# Nanobody substitutions against a DUF7736 domain

The target was a DUF7736 domain-containing protein from Candidatus Harrisonbacteria.

Target sequence: MEKKKFHCGDILSIITGRLLSPRRMHGVMDLLHFMTGDNGYGRDIPGASEICANHLLRQFPQLSSYEIEIALLELNKTLMSTPSHSEKKDIVVRWLEKQIKIYGAIFLVSQIPEDEWVEENHKRMIAKKK

Starting nanobody (both chains numbered sequentially): QVQLQESGGGLVQPGGSLRLSCAASGRVSGDFVASWFRQAPGKEREFVATASGGDGPTFYADSVQGRFTVSRDNAKNTVYLQMNSLKPEDTAVYYCAILWEDPDYILKYYWGQGTQVTVSS

Folding the sequences together gives this model.
């Protein structure tokens, strides 16, 4: 099973649903394509993100800590109270720098096993049909 | 808030061509990833094509490879689907779906309302 290096911001973007990657959309899509082996576009990109987030938290359980949940709440509060887009960008960059100091900048990510990807995507499709 | 409007659908003979457009309006900034999906009556929605963000690659479903071309114009916040050599099996409602770089840094997908394509003799 191949592994690939990703920035902390790429991973946190998938886990949190916020665009935190230094490579922006490219980093998010690169991570999704790598993890799914199926380029992530084939059925439902929001569903691919959800499955990938769960798998990332299994690979890196330190990213599900209470401390990161508190940090996310503070980020959301600060962004909601800030009207300027340029100030929001600075806030996100500084927030990410704090996480890097705690968790590291680079993570070695594994692909989702093909059978797990197929099963998890099938379960999600069944749940959405209701 | 972003709104998507598909256009360019219609009735066409087998072998004909159509060009679909999907234009975004509202608070749109940054780059985007755009996908086309289609749904025929009584069938599940299926993937057709994707234009990746930035200078990234395009992807196509096997059933349309070589016949359809997806493209985008970031300046107009518009994505296109050029459909050539159309077949009756291409008859469906075509939807665009776009992932924008949201001003509030939220990763959200936006869906259009669809445009009907009918390929019939």
């Amino acid at each position: 099973m191949e592994k690939k290096k990703f920035h902390c911001g790429d991973i946190l973007s998938i886990i949190t649903g916020r665009l935190l990657s230094p490579r922006r959309m490219h980093g998010v899509m690169d991570l999704l394509h790598f993890m799914t082996g199926d380029n992530g576009y084939g059925r439902d990109i929001p569903g691919a993100s959800e499955i990938c987030a769960n798998h990332l938290l299994r690979q890196f359980p330190q990213l599900s800590s209470y401390e990161i949940e508190i940090a996310l709440l503070e980020l959301n509060k600060t962004l909601m109270s800030t009207p300027s887009h340029s100030e929001k960008k600075d806030i996100v960059v500084r927030w990410l720098e704090k996480q890097i100091k705690i968790y590291g900048a680079i993570f070695l990510v594994s692909q989702i096993p093909e059978d797990e990807w197929v099963e998890e995507n099938h379960k999600r499709m069944i749940a959405k049909k209701k | 808030q972003v709104q998507l409007q598909e256009s360019g659908g219609g009735l066409v003979q087998p072998g004909g061509s159509l060009r679909l457009s999907c234009a975004a309006s509202g608070r749109v900034s940054g780059d985007f990833v755009a996908s086309w999906f289609r749904q025929a009556p009584g069938k599940e929605r299926e993937f057709v094509a994707t234009a990746s963000g930035g200078d990234g690659p395009t992807f196509y479903a096997d059933s349309v490879q070589g016949r359809f071309t997806v493209s985008r114009d970031n300046a107009k916040n518009t994505v296109y689907l050029q459909m050539n050599s159309l077949k009756p099996e291409d008859t469906a409602v075509y939807y665009c779906a776009i992932l924008w770089e949201d001003p509030d840094y939220i990763l959200k997908y936006y869906w259009g309302q669809g445009t009907q394509v009918t390929v019939s003799s």

All structures and binding effects described here were computed with a model, not measured.

## CDR2 and target Tyr41

Trial 1 changed binder Ser52 to Tyr, removing a hydroxyl that hydrogen-bonded to target Tyr41. Predicted affinity was essentially unchanged. The ring lay against target His26 and Met29, while binder Phe59 lost contact with target His33, so gains and losses may have cancelled. The starting design remained the incumbent, the best design so far.

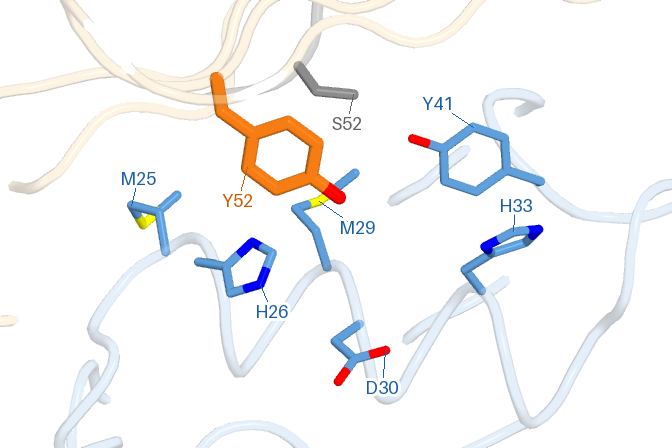
Ser52 to Tyr near target His26, Met29 and Tyr41, with the old side chain in gray, the new one in orange and target residues in blue. The close-ups each come from a single predicted structure, whose polar contacts are dashed; the text counts only contacts that most of the models share.

In trial 2, binder Phe59 to Gln replaced a ring that rested on target His33 and Tyr41. Predicted binding held level, and the incumbent stayed. Glutamine kept only the Tyr41 contact, and binder Phe47 lost target Gly42, suggesting that neither lost contact contributed much.

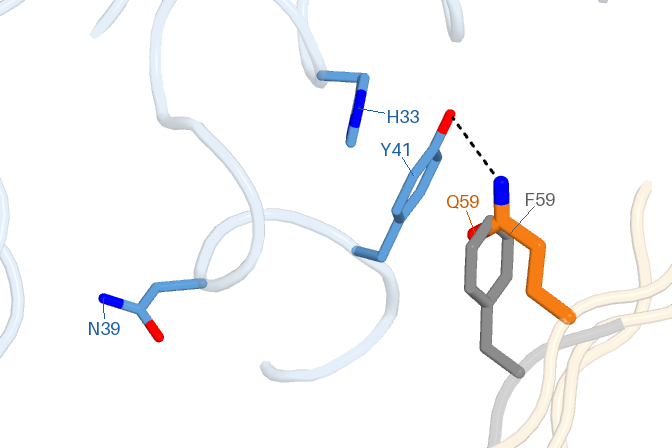
Phe59 to Gln, with target His33, Asn39 and Tyr41.

## CDR3 positions 109 and 105

Binder Tyr109 lay against Ile45 and Pro46 in a target helix. Trial 3 changed Tyr109 to Ala, which was predicted to impair binding. No reliable pose emerged, so the explanation is tentative, but a methyl group could hardly cover the same nonpolar surface.

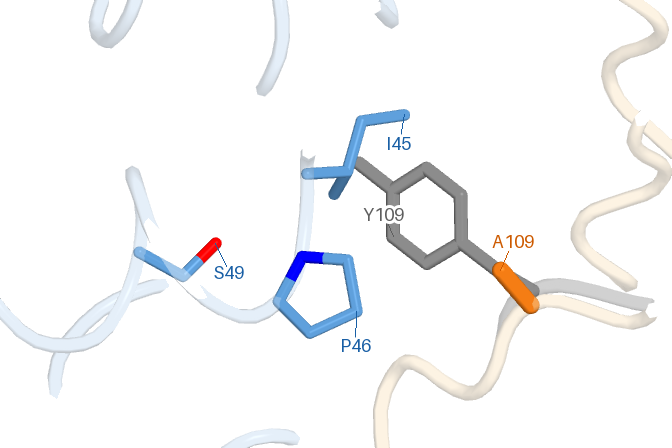
Tyr109 to Ala, with target Ile45, Pro46 and Ser49.

Trial 4 tried Tyr109 to Ile over the same two target residues. This was a much poorer predicted binder, again without a trustworthy pose. Hydrophobicity alone seemed insufficient, perhaps because a branched chain cannot lie against proline as a flat ring does.

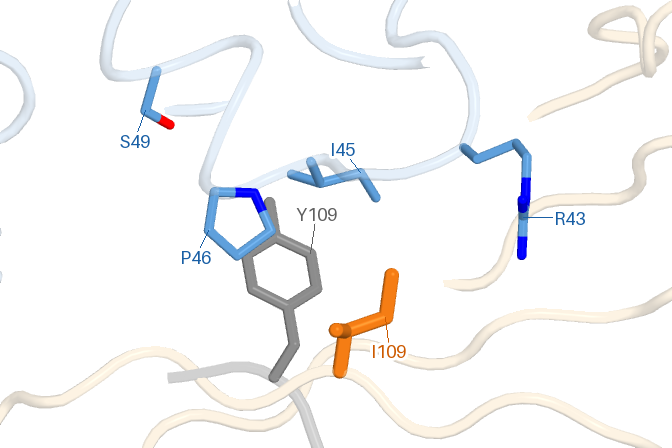
Tyr109 to Ile, with target Arg43, Ile45, Pro46 and Ser49.

Trial 5, Tyr109 to Lys, offered target Ile45 and Pro46 a long, charged chain. Predicted affinity decreased, and the pose was too uncertain to interpret. Lysine also lacks a ring, which may have been the common problem. The incumbent kept Tyr109.

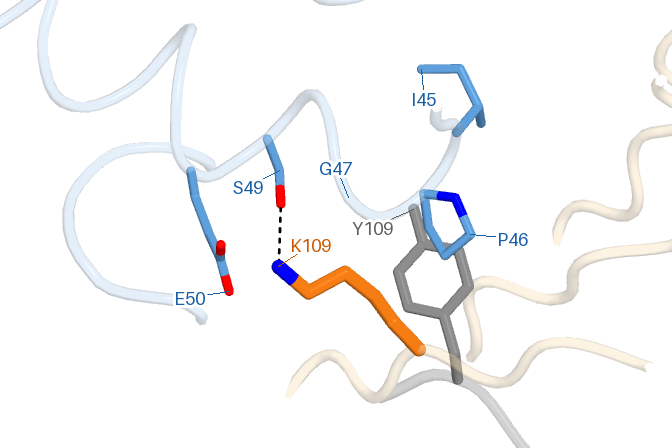
Tyr109 to Lys, with target Ile45, Pro46, Gly47, Ser49 and Glu50.

Trial 6 changed binder Tyr105 to Phe. The tyrosine touched target Leu19, His85, Lys88, Lys89 and Val92, and formed a backbone-to-backbone hydrogen bond with Leu19. The substitution was predicted to improve binding and entered the incumbent. Phenylalanine kept that bond and all the packing except against Leu19. Valine and the hydrocarbon stems of lysines can make a nonpolar seat, where a hydroxyl without a partner may have been a burden.

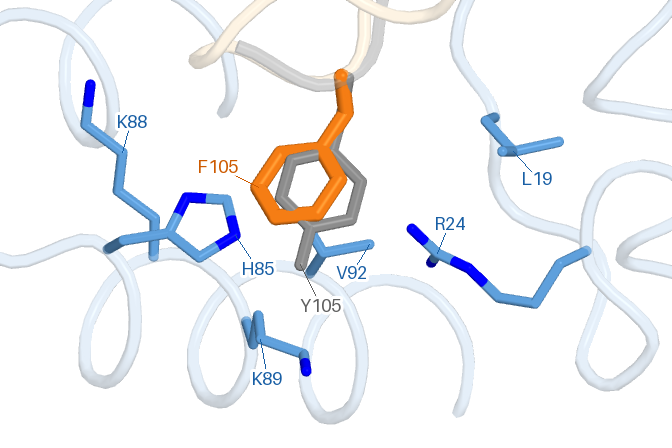
Tyr105 to Phe, with target Leu19, Arg24, His85, Lys88, Lys89 and Val92.

## CDR2 and CDR1 near target Met25

Trial 7 repeated Ser52 to Tyr in the Phe105 incumbent, where the serine had no consistent target contact. Predicted affinity stayed about the same, and the substitution was dropped. The ring met target Met25, His26 and Met29, and binder Asp31 gained a salt bridge with target Arg24, but these additions brought no evident benefit.

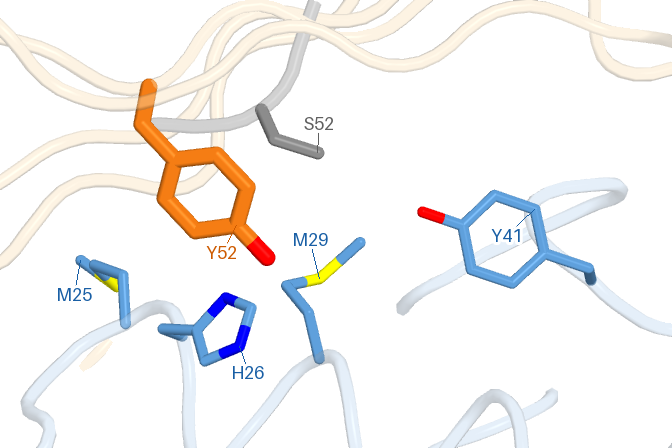
Ser52 to Tyr, with target Met25, His26, Met29 and Tyr41.

In trial 8, Phe32 to Val shortened a CDR1 side chain that only grazed target Met25. Predicted affinity was lower, so Phe32 stayed. Valine made no lasting target contact. So small a loss hardly explains the result; the ring may instead have supported the binder's own loops.

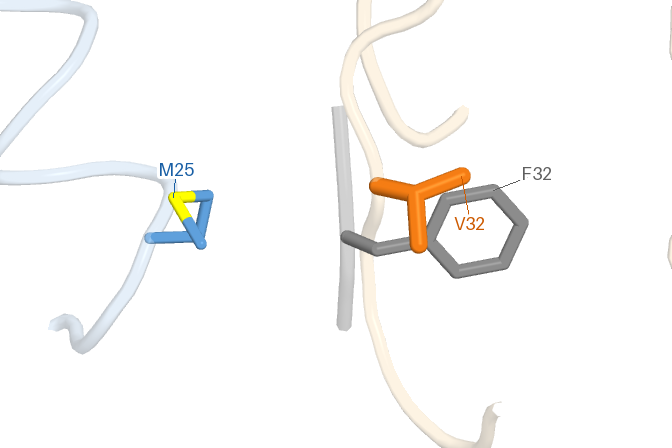
Phe32 to Val, with target Met25.

## CDR3 along the target's Gly17 to Leu19 loop

Binder Leu107 sat against target Gly17, Leu19 and Met25, its backbone hydrogen-bonded to that of Gly17. Trial 9 changed Leu107 to Arg, giving a poorer predicted binder that was not kept. Arginine retained those contacts, added packing on target Arg18 and Val28, and hydrogen-bonded to target Ser49 and the backbones of Ser13 and Arg18. Elsewhere, binder Thr50 and Phe59 engaged target Gly42, and binder Tyr60 bonded to target Arg43 as binder Phe37 lost it. The cost of burying a charge in a largely nonpolar site may have outweighed the new contacts.

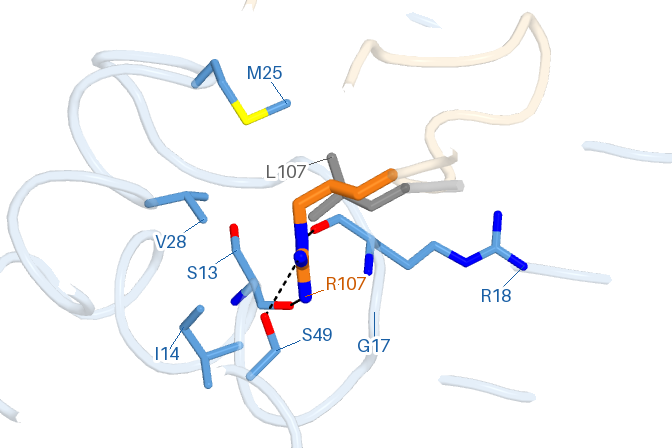
Leu107 to Arg, with target Ser13, Ile14, Gly17, Arg18, Met25, Val28 and Ser49.

Trial 10 changed binder Ile106 to Arg, at a position that leaned on target Arg18. There was no clear change in predicted binding, and the incumbent stood. The new arginine still lay against Arg18 despite their like charges, and binder Leu99 picked up target Ile45. Such tolerance suggested a partly exposed position.

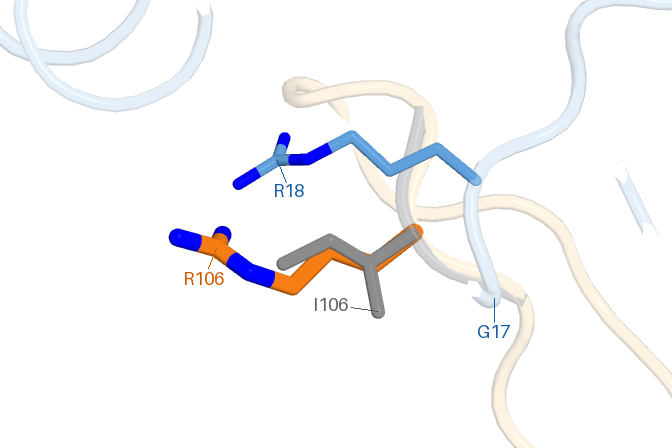
Ile106 to Arg, with target Gly17 and Arg18.

Trial 11, Leu107 to Asp, altered the binder's contact with target Gly17, Leu19 and Met25. Predicted affinity decreased sharply, and leucine was retained. No dependable pose was obtained. With both charges disfavored, the site probably preferred a nonpolar group, and aspartate also lacked arginine's long stem for packing.

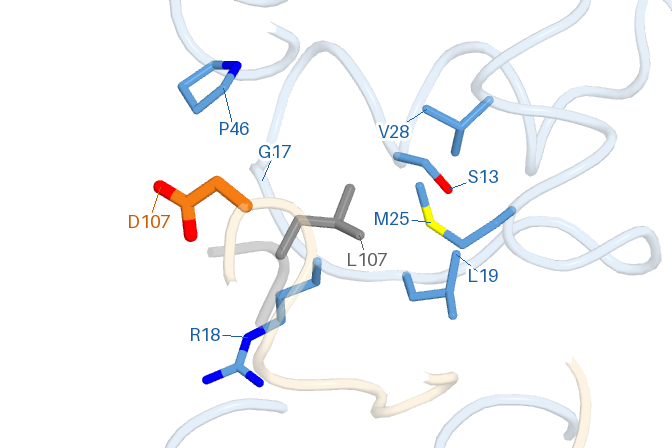
Leu107 to Asp, with target Ser13, Gly17, Arg18, Leu19, Met25, Val28 and Pro46.

## CDR2 beside target His26

Trial 12 changed binder Ser52 to Phe, again starting from a serine without a stable target partner. The variant was a comparable predicted binder and did not displace the incumbent. Like tyrosine, phenylalanine reached target Met25, His26 and Met29. This helical face apparently had room for a ring but offered little reward for it.

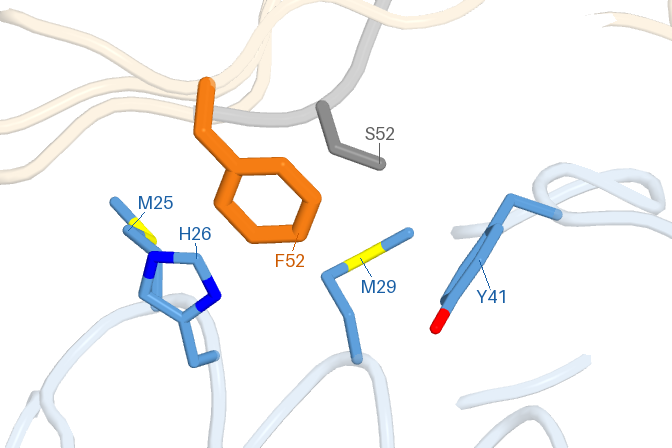
Ser52 to Phe, with target Met25, His26, Met29 and Tyr41.

In trial 13, Gly53 to Ser added a side chain where the binder only brushed target His26. This was predicted to impair binding, so glycine stayed. Serine touched target Met25, which does not account for the decline. The loop may have needed a backbone shape that glycine adopts more easily.

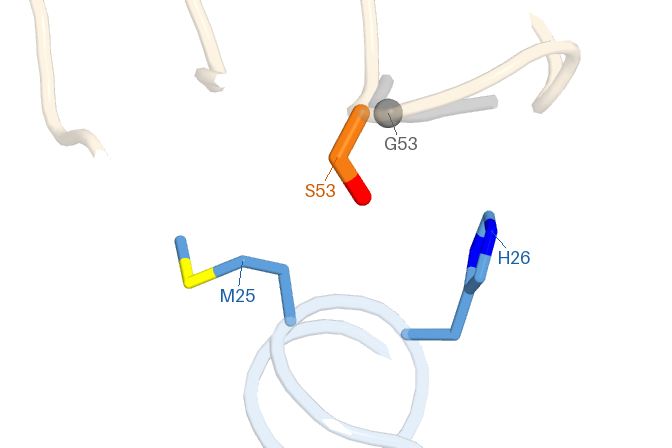
Gly53 to Ser, with target Met25 and His26.

## CDR3 and CDR2 at the target's helices and loops

Trial 14 changed Pro103 to Glu in CDR3, where the proline made only glancing contact with target His85 and Lys88. Predicted affinity increased, and Glu103 joined Phe105 in the incumbent. Glutamate's contacts were just as marginal and left the gain unexplained. Longer-range attraction to the lysine or a freer loop backbone could have contributed.

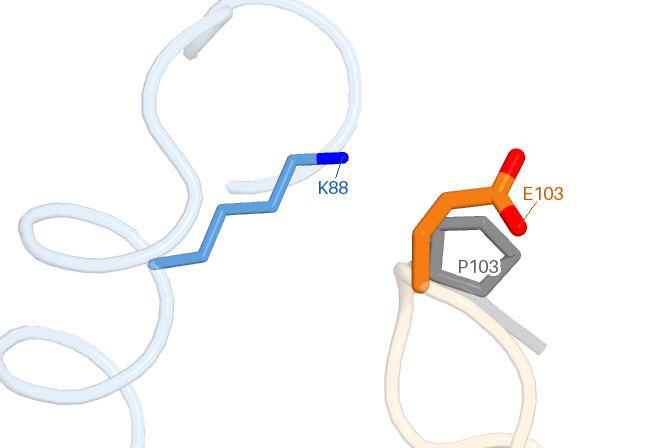
Pro103 to Glu, with target Lys88.

In this incumbent, binder Phe59 rested on target Asp38, Tyr41 and Gly42. Trial 15, Phe59 to Tyr, left predicted affinity about where it was and was not carried forward. Tyrosine contacted target His33 and Tyr41. As with glutamine, Tyr41 remained a partner while the surrounding contacts seemed interchangeable.

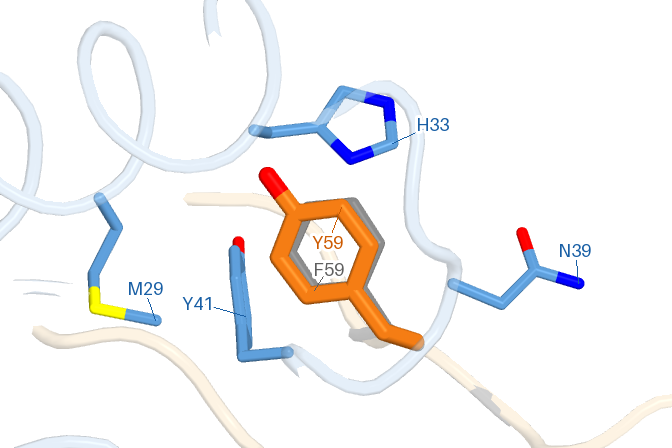
Phe59 to Tyr, with target Met29, His33, Asn39 and Tyr41, and the old binder laid onto the new pose.

Trial 16 changed binder Tyr109 to Asn; the tyrosine now touched only target Pro46. The result was a poorer predicted binder, and Tyr109 stayed. Asparagine still reached Pro46, so contact alone was apparently not enough. Every replacement tried here was consistent with a need for a broad aromatic face.

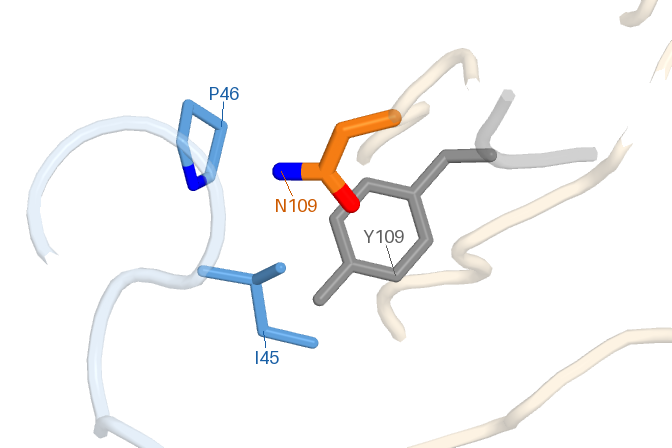
Tyr109 to Asn, with target Ile45 and Pro46.

Binder Asp104 formed a salt bridge with target Lys88 and a backbone hydrogen bond to target Arg18. Trial 17 changed Asp104 to Asn. Predicted affinity was much higher, and this design became the incumbent. Asparagine kept the Arg18 bond, hydrogen-bonded to Lys88 and gained contact with target Leu79. Binder Phe59 also reached target Gly40, and binder Trp100 met target Met25. A neutral amide is easier to strip of water than a carboxylate, which may have let it settle against leucine while still engaging the lysine.

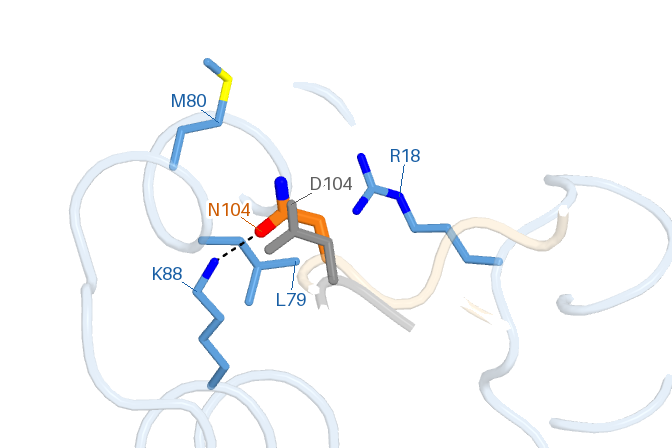
Asp104 to Asn, with target Arg18, Leu79, Met80 and Lys88.

Trial 18, Ile106 to Val, trimmed one carbon from the binder side chain resting on target Arg18. Predicted binding was effectively the same, and the incumbent kept isoleucine. Valine preserved the contact, suggesting that the extra carbon did little.

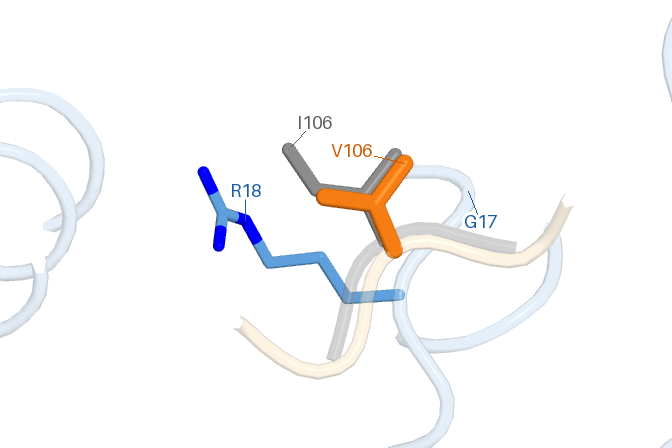
Ile106 to Val, with target Gly17 and Arg18.

## The resulting complex

The best design came from trial 17 and carried Pro103 to Glu, Asp104 to Asn and Tyr105 to Phe. It was a far better predicted binder than the start, with a confidently modelled interface.

Final sequence: QVQLQESGGGLVQPGGSLRLSCAASGRVSGDFVASWFRQAPGKEREFVATASGGDGPTFYADSVQGRFTVSRDNAKNTVYLQMNSLKPEDTAVYYCAILWEDENFILKYYWGQGTQVTVSS

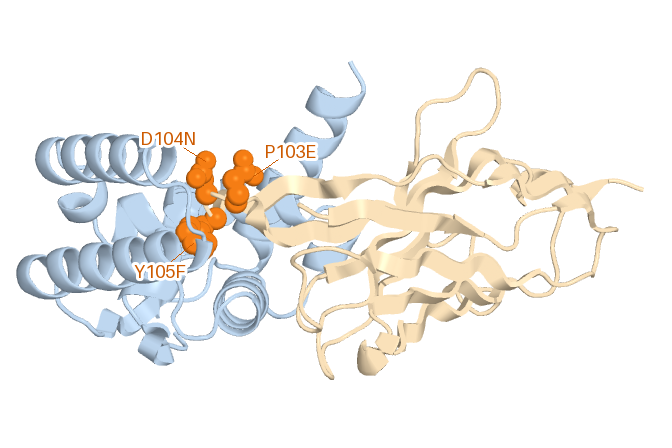
The whole final complex, with the target in pale blue, the binder in pale orange and the side chains that differ from the start as orange spheres.

## What this target wants from a binder

The predictions favored an interface carried by CDR3, with the backbones of binder residues 104, 105 and 107 hydrogen-bonded to target Arg18, Leu19 and Gly17, respectively. They preferred a neutral amide at 104, between target Leu79 and Lys88, and phenylalanine at 105, against target Leu79, His85, Lys88, Lys89 and Val92. They also favored leucine at 107 against target Leu19 and Met25, and tyrosine at 109 over target Pro46. Glutamate was preferred to proline at 103, for uncertain reasons.

Salt bridges from binder Glu101 to target Arg24 and from binder Asp62 to target Arg43 flanked the final model, but their importance was untested. Binder positions 52, 59 and 106 tolerated every replacement tried without a predicted gain.

The predictions argued against a charge at binder position 107, a nonaromatic side chain at 109, valine at 32 and serine at 53. Added contacts were an unreliable guide: the largest predicted gain came from exchanging a salt bridge for a neutral hydrogen bond beside a nonpolar target residue.